# Fitting a nanobody to a MADF domain-containing protein

The target is a MADF domain-containing protein from Obtectomera, possibly a single domain of it. Its site is mostly helical and mixes charged, polar and hydrophobic side chains.

Target sequence: MACSKEKEVLFNVLDLYRDMPYLWLKSHKDYSNQPLRTEGFRVLLEIYKTFDEKATVKTIKNKLMNMRTNANARFANELAAVFSRV

Starting nanobody: QVQLVESGGGLVQAGGSLRLSCAASGSISNFHFIGWYRQAPGKERELVAAIIRSGNIQYADSVKGRFTISRDNAKNTVYLQMNSLKPEDTAVYYCNFYGRLYRGGRTEAYDYWGKGTPVTVSS

Folding the sequences together gives this model.
């Protein structure tokens, strides 16, 4: 269960992530655009580091993957809003 | 091309205030992320405050309640109001605009940085 501080930070990460469909929409024309993906995840990481200063790109990628897998169990309302456009 | 110019840095006593400005040479209304970062000597650059395109704001815990980020789209300027300054706030402060640019049928990220404005907080 994420603490309230982490939930606030993750909400902002997810809000920005939603605006970067090339990171999660496999049909997006830039889905395989590695430079664009690298820059996108860097910015998401910078936001997440305000909670966990030791986080890496791997940390945020795993967190996003787990939230997509467990959407109904943890952040159902927030994640539904993020992924409602998929 | 967008150029960013920071101003408002300087020397201030602990407990004092400074207001940083970041003037953009073009529109800042078409961004994903606007951020203030800082880098102290011997440390990694860190995010201090950010405005996300939705209007949501994120602060580093170390500045929460003391710093306020804001923007004026008509002036293409973003601000960082820094109150109750501490010696540990001493750093070079940078503004950053991150967004997407659709040009010629391609998506490109634009990632503009200012040159930085030094802030020194003396005890």
């Amino acid at each position: 269960m994420a603490c309230s501080k982490e939930k606030e930070v993750l909400f902002n990460v997810l809000d920005l992530y939603r605006d970067m469909p090339y990171l999660w929409l496999k049909s997006h024309k830039d889905y395989s655009n590695q430079p664009l993906r690298t820059e996108g995840f860097r910015v998401l990481l910078e936001i997440y580091k305000t909670f966990d200063e030791k986080a890496t790109v791997k940390t945020i990628k795993n967190k996003l993957m787990n939230m997509r897998t467990n959407a109904n169990a943890r952040f159902a309302n927030e994640l539904a809003a993020v992924f409602s456009r998929v | 091309q967008v150029q960013l110019v920071e101003s408002g840095g300087g020397l201030v006593q602990a407990g004092g205030s400074l207001r940083l400005s970041c003037a953009a040479s073009g529109s800042i209304s078409n961004f994903h992320f606007i951020g203030w970062y800082r880098q102290a000597p011997g440390k990694e650059r860190e995010l201090v405050a950010a405005i996300i395109r939705s209007g949501n704001i994120q602060y580093a815990d170390s500045v929460k309640g003391r710093f306020t980020i804001s923007r004026d789209n008509a002036k293409n300027t973003v601000y960082l109001q820094m109150n109750s300054l501490k010696p540990e706030d001493t750093a070079v402060y940078y503004c950053n605009f991150y967004g997407r640019l659709y040009r010629g049928g391609r998506t490109e990220a634009y990632d503009y940085w200012g040159k930085g404005t030094p802030v020194t907080v003396s005890s």

All structures and binding effects described here are predicted by computer, not measured in a laboratory. Numbering is sequential along each chain, without an antibody scheme. Every substitution is in the nanobody, and each design is compared with the working design, the best so far.

## Design 1

What do H to N at position 32 and I to L at position 52 do?

Computed binding goes up, and this becomes the working design. In CDR1, position 32 trades packing on target L16 for light contact with L16 and D19. In CDR2, the leucine keeps target N12 and also reaches D15. Either substitution could be responsible.

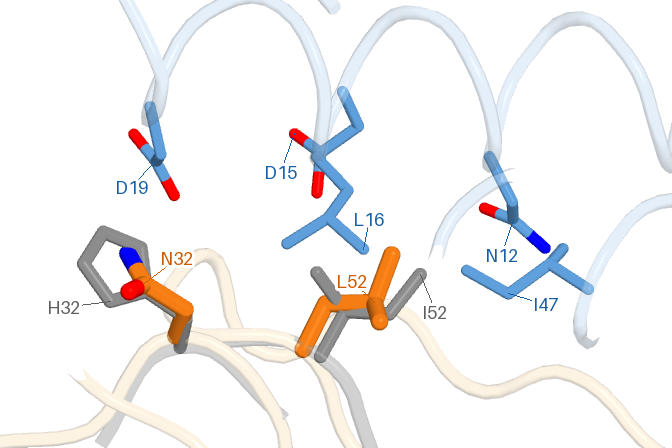
H to N at position 32 and I to L at position 52, with old side chains gray, new ones orange, and target N12, D15, L16 and D19 blue. Here and below, any dashes link polar atoms that lie close in one sampled model; the text goes by what most predictions agree on, which may be fewer bonds.

## Design 2

What follows from Q to W at position 58 and Y to D at position 102?

Computed binding goes down sharply, so neither is kept. The glutamine lies against target V9 and I47 and hydrogen-bonds to N12, while the tyrosine bonds to target K29. The variant cannot be placed reliably, leaving its contacts unknown.

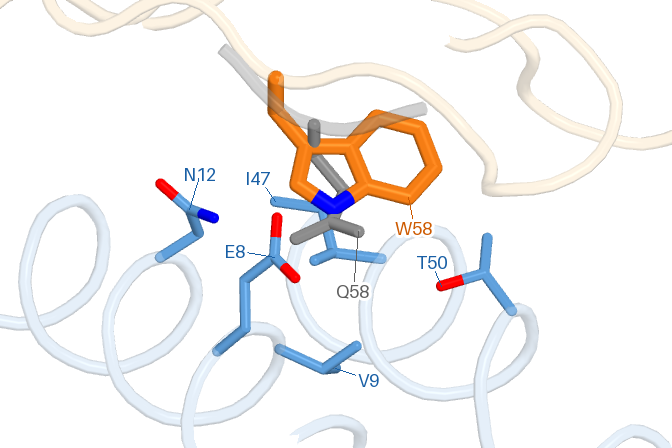
Q to W at position 58, beside target V9, N12 and I47.

## Design 3

How about S to Y at position 54 with R to Y at position 100?

Computed binding goes down, and the working design stays. Position 54 exchanges its hydrogen bond to target D15 for contacts with R18 and R85, and binder N56 loses its bond to target N12. Position 100 shifts its packing from target Y22 to D19. The new contacts may not repay the lost CDR2 bonds.

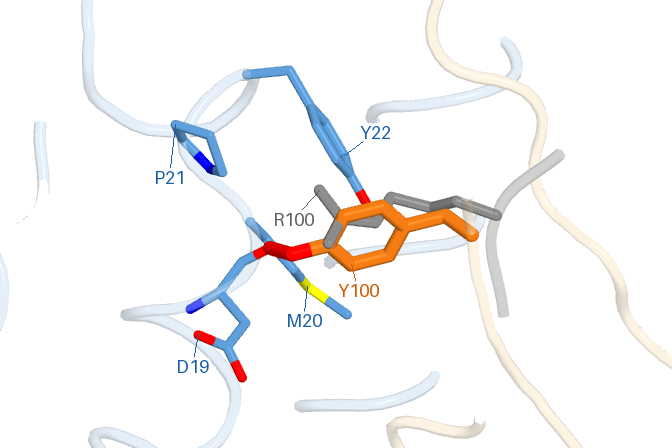
R to Y at position 100, near target D19, M20 and Y22.

## Design 4

What happens with Y to D at position 102 and R to P at position 106?

The pair sends computed binding up and is carried forward. Position 102 lets go of target K29, and the proline grazes target D30 where arginine has no steady partner. These contacts do not explain the gain, though proline may stiffen CDR3. The result also suggests that tryptophan is the trouble in design 2.

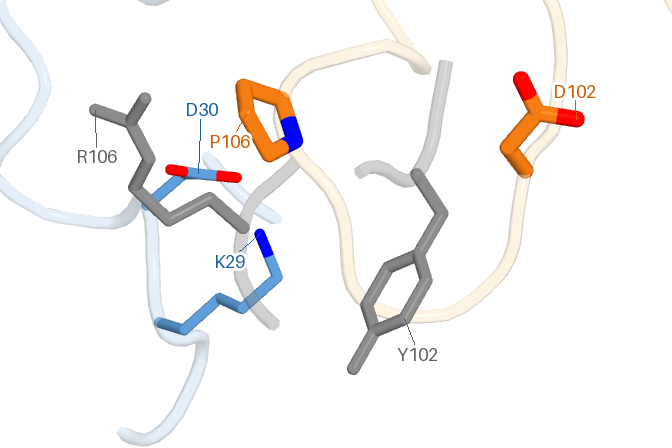
Y to D at position 102 and R to P at position 106 near target K29 and D30, with the old binder laid onto the new pose.

## Design 5

How do Y to L at position 59 and Y to K at position 98 fare?

Computed binding goes down, and both are dropped. Position 59 skims target T50 either way. Binder Y98, in CDR3, rests on target M20, E39, G40 and V43 and hydrogen-bonds to Y22 and the G40 backbone. Lysine keeps only V43 and brings a positive charge near target R42, probably a double penalty.

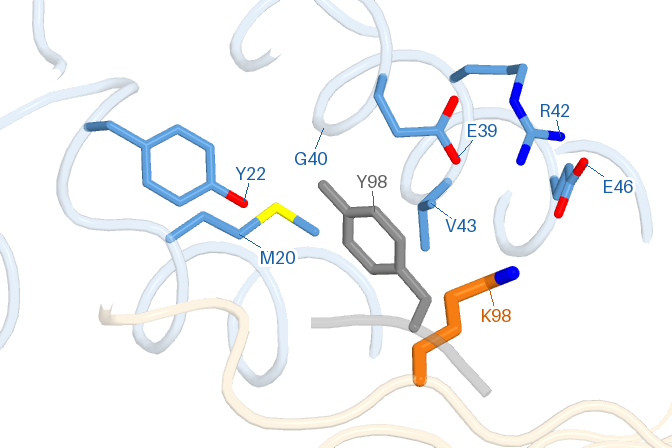
Y to K at position 98, with target M20, E39, R42 and V43.

## Design 6

What comes of G to N at position 104 and G to K at position 105?

Computed binding holds about level, and the glycines stay. A backbone hydrogen bond from position 104 to target K29 disappears, as does a light touch from position 105, so these loop contacts seem dispensable.

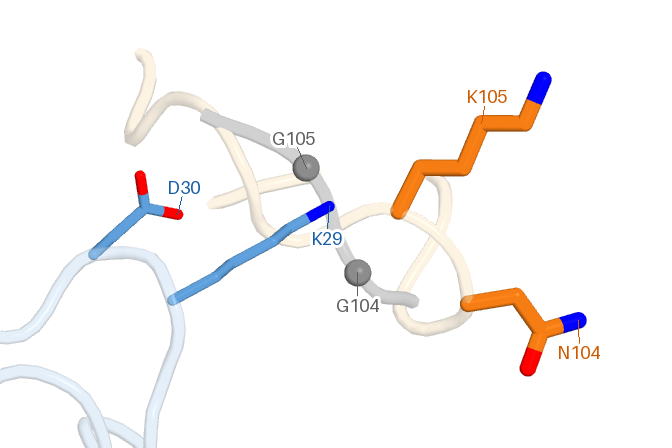
G to N at position 104 and G to K at position 105, by target K29 and D30.

## Design 7

What about Y to I at position 98 with G to T at position 105?

Computed binding goes down, leaving the working design in place. Of the tyrosine's partners, isoleucine retains only target V43, while threonine loses a faint contact with target K29. Since design 6 tolerates that second loss, the missing ring is the likelier cause.

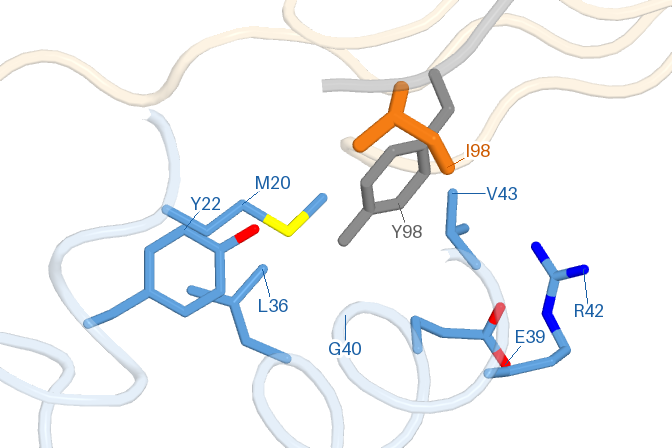
Y to I at position 98, among target M20, Y22, E39 and V43.

## Design 8

Where do N to K at position 56 and Y to W at position 98 lead?

Computed binding is about unchanged, and neither is adopted. Lysine packs against target D15, which asparagine only brushes. Tryptophan covers target M20, E39, G40 and V43 without the tyrosine's hydrogen bonds, suggesting that ring packing matters more than the hydroxyl.

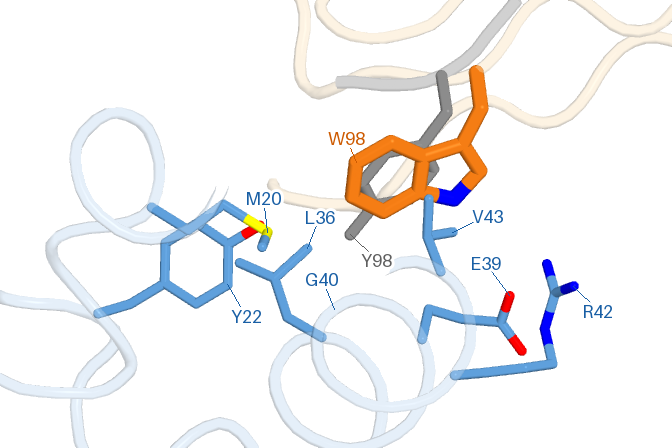
Y to W at position 98, with target M20, E39, G40 and V43.

## Design 9

What is the effect of I to L at position 57 and D to Y at position 111?

They take computed binding down and are set aside. Position 57 keeps its backbone hydrogen bond to target N12. Tyrosine packs against target E39 but gives up the aspartate's salt bridge to R42. That bridge appears worth having, even with acidic E39 nearby.

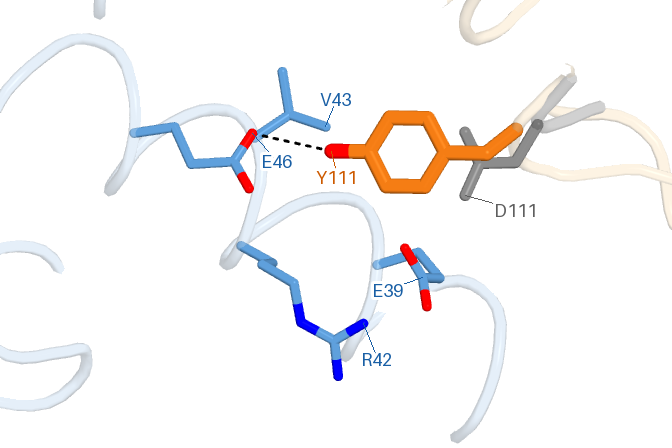
D to Y at position 111, near target E39 and R42.

## Design 10

How does the nanobody respond to Y to W at position 59 and Y to H at position 98?

Computed binding hardly moves, so the working design stands. Position 59 still just grazes target T50. Histidine covers less than tyrosine but holds target E39 and V43, so a smaller aromatic ring may suffice.

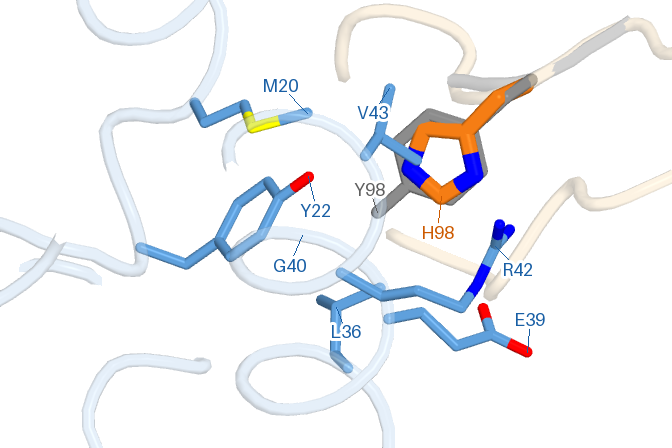
Y to H at position 98, beside target M20, E39 and V43.

## Design 11

What results from R to K at position 53 with Y to I at position 98?

Computed binding goes down steeply, and both are discarded. Lysine preserves the salt bridge to target D19, while isoleucine again retains only target V43. The fall exceeds that of design 7, hinting that arginine offers more than charge, although the contacts do not show what.

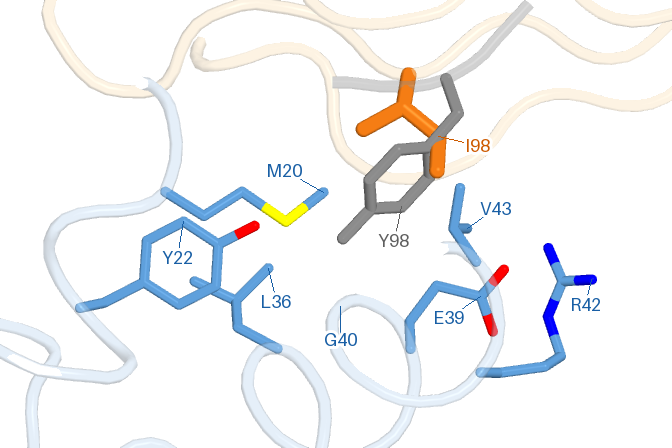
Y to I at position 98, with target M20, Y22, E39 and V43.

## Design 12

What do N to D at position 56 and G to K at position 104 bring?

Computed binding goes far down, and neither is retained. Aspartate turns light contact with target F11, N12 and D15 into a like-charge encounter with D15. Position 104 loses its backbone bond to target K29, but design 6 tolerates that, so repulsion at D15 is the stronger suspect.

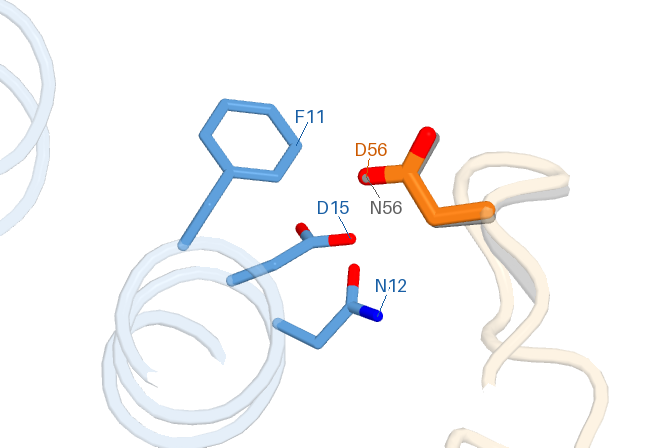
N to D at position 56, near target F11, N12 and D15.

## Design 13

How do S to G at position 54 and P to V at position 106 play out?

Computed binding goes down, so serine and proline remain. Glycine has no hydroxyl to bond to target D15, and valine loses the proline's slight touch on target D30. Both could also loosen their loops.

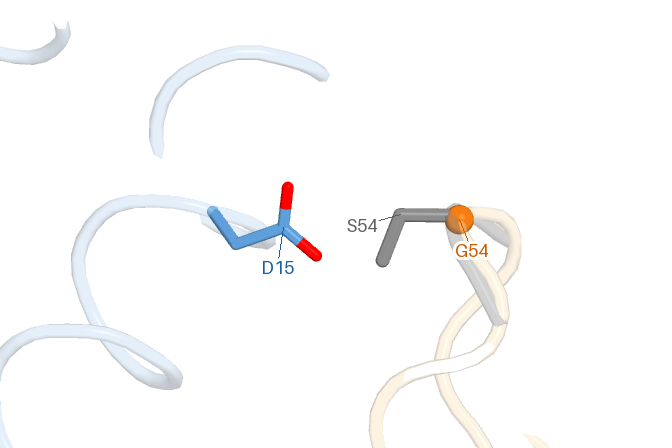
S to G at position 54, beside target D15.

## Design 14

What happens with F to W at position 33 and Y to E at position 98?

Computed binding goes down heavily, and the pair is rejected. Binder F33 sits on hydrophobic target L16, V43 and I47, sharing V43 with binder Y98. The variant has no dependable modelled placement, so crowding by tryptophan and repulsion between glutamate and target E39 are only possibilities.

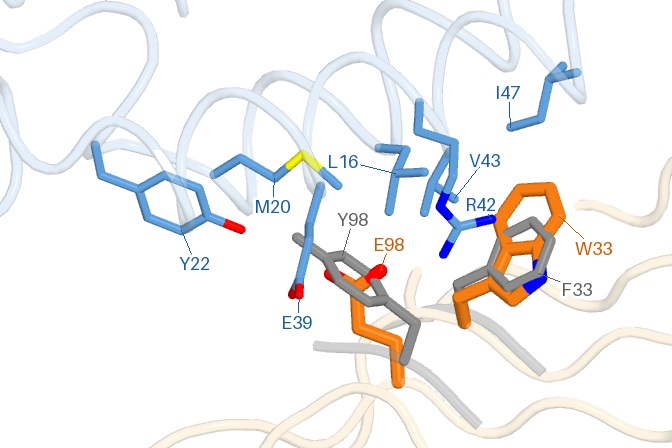
F to W at position 33 and Y to E at position 98, laid onto the earlier design's pose near target L16, E39, V43 and I47.

## Design 15

What about R to K at position 53 with S to N at position 54?

Computed binding goes down by a wide margin, and neither stays. Asparagine maintains the hydrogen bond to target D15, but lysine loses the salt bridge to D19, and binder L52 slips off target D15. Together with design 11, this suggests that arginine's longer reach and broad charged tip suit position 53.

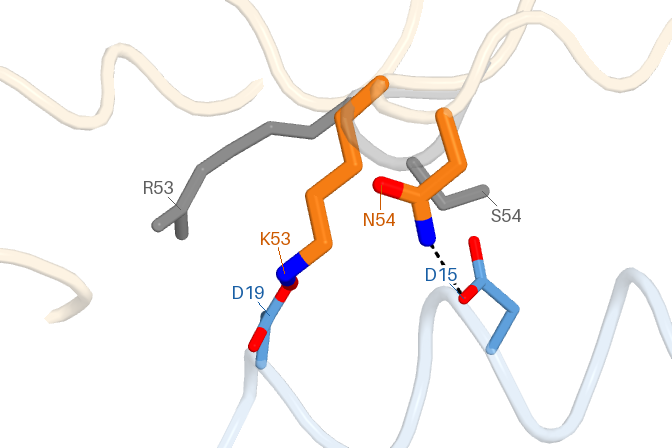
R to K at position 53 and S to N at position 54, with target D15 and D19.

## Design 16

What follows from R to I at position 100 and R to G at position 103?

Computed binding goes up, giving a new working design. Neither arginine has a steady partner beforehand. Isoleucine settles against target D19 and M20 as binder Y98 leaves M20, and binder N32 gains a hydrogen bond to target D19. Glycine makes no lasting contact. Compact hydrophobic packing at position 100 is a plausible reason, but the substitutions are not tested apart.

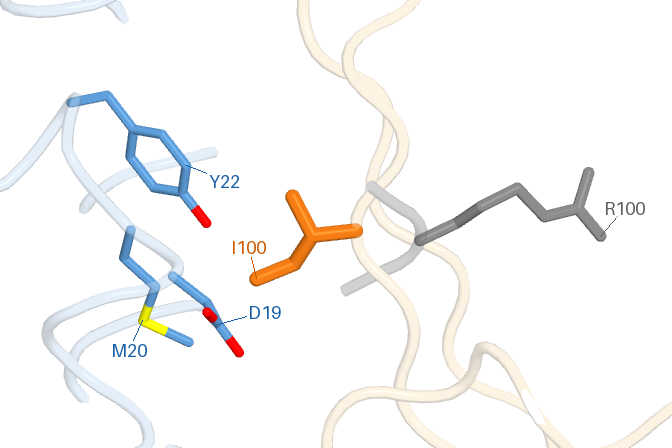
R to I at position 100, near target D19, M20 and Y22.

## Design 17

How do I to T at position 57 and Y to V at position 98 compare?

With these, computed binding goes down, and both are dropped. Position 57 keeps its backbone bond to target N12. Valine still contacts target E39 and V43 but lacks the tyrosine's ring and its current hydrogen bond to E39. Binder N32 and I100 also lose their hold on target D19, which may add to the cost.

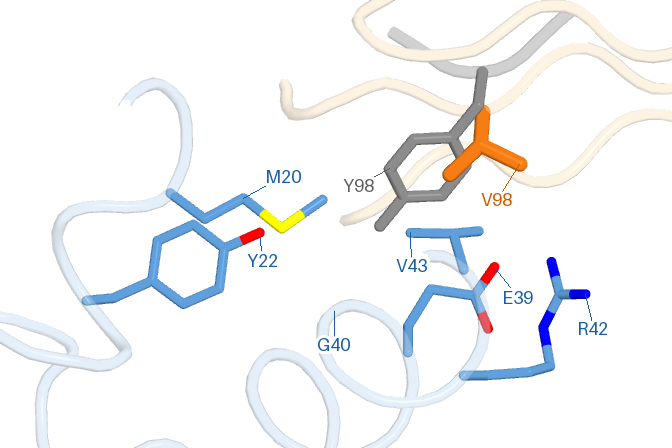
Y to V at position 98, beside target E39 and V43.

## Design 18

What comes of L to N at position 52 and G to T at position 105?

Computed binding goes down, and the working design stands. Asparagine replaces packing on target N12 and D15 with a hydrogen bond to D15. Position 105 loses its backbone bond to target K29, although its neighbors gain bonds to target H28 and K29. The new polar contacts may not compensate for the leucine's packing.

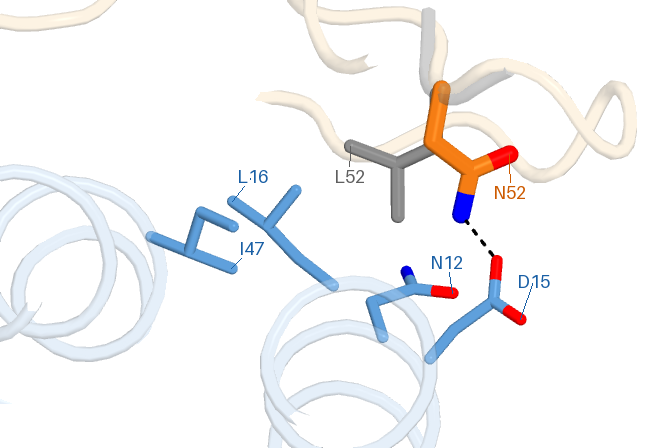
L to N at position 52, with target N12, D15 and L16.

## What does this target want from a binder?

Design 16 is the best overall, with computed binding far above the start. It carries the substitutions of designs 1, 4 and 16.

Final nanobody: QVQLVESGGGLVQAGGSLRLSCAASGSISNFNFIGWYRQAPGKERELVAAILRSGNIQYADSVKGRFTISRDNAKNTVYLQMNSLKPEDTAVYYCNFYGILDGGGPTEAYDYWGKGTPVTVSS

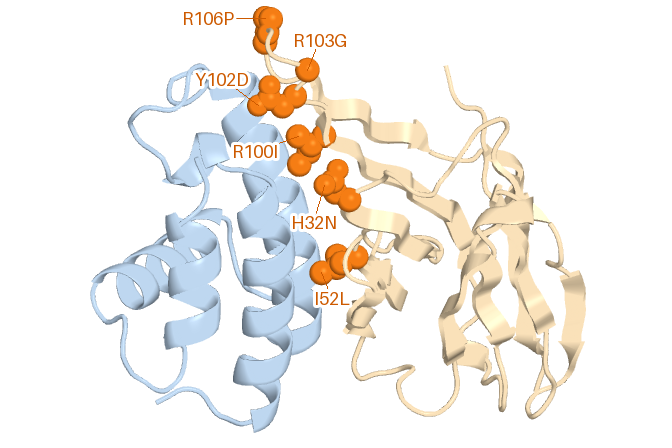
The whole final complex, with the target pale blue, the binder pale orange and side chains that differ from the start as orange spheres.

Because substitutions come in pairs, preferences at single positions are inferences. On the target's hydrophobic surface, the predictions favor binder F33 against target L16, V43 and I47, an aromatic ring at position 98 over target E39 and V43, and isoleucine at position 100 by target M20.

Around that surface, they favor arginine at position 53 for target D19, aspartate at 111 for target R42, leucine at 52 and a small hydrogen-bond donor at 54 for target D15, and glutamine at 58 for target N12. The best design also holds binder N32, G103, P106 and D102, which forms a salt bridge with target K29 in the final model.

The predictions disfavor an acid at position 56, lysine at 53, tryptophan at 58, and charged or aliphatic replacements for the ring at 98.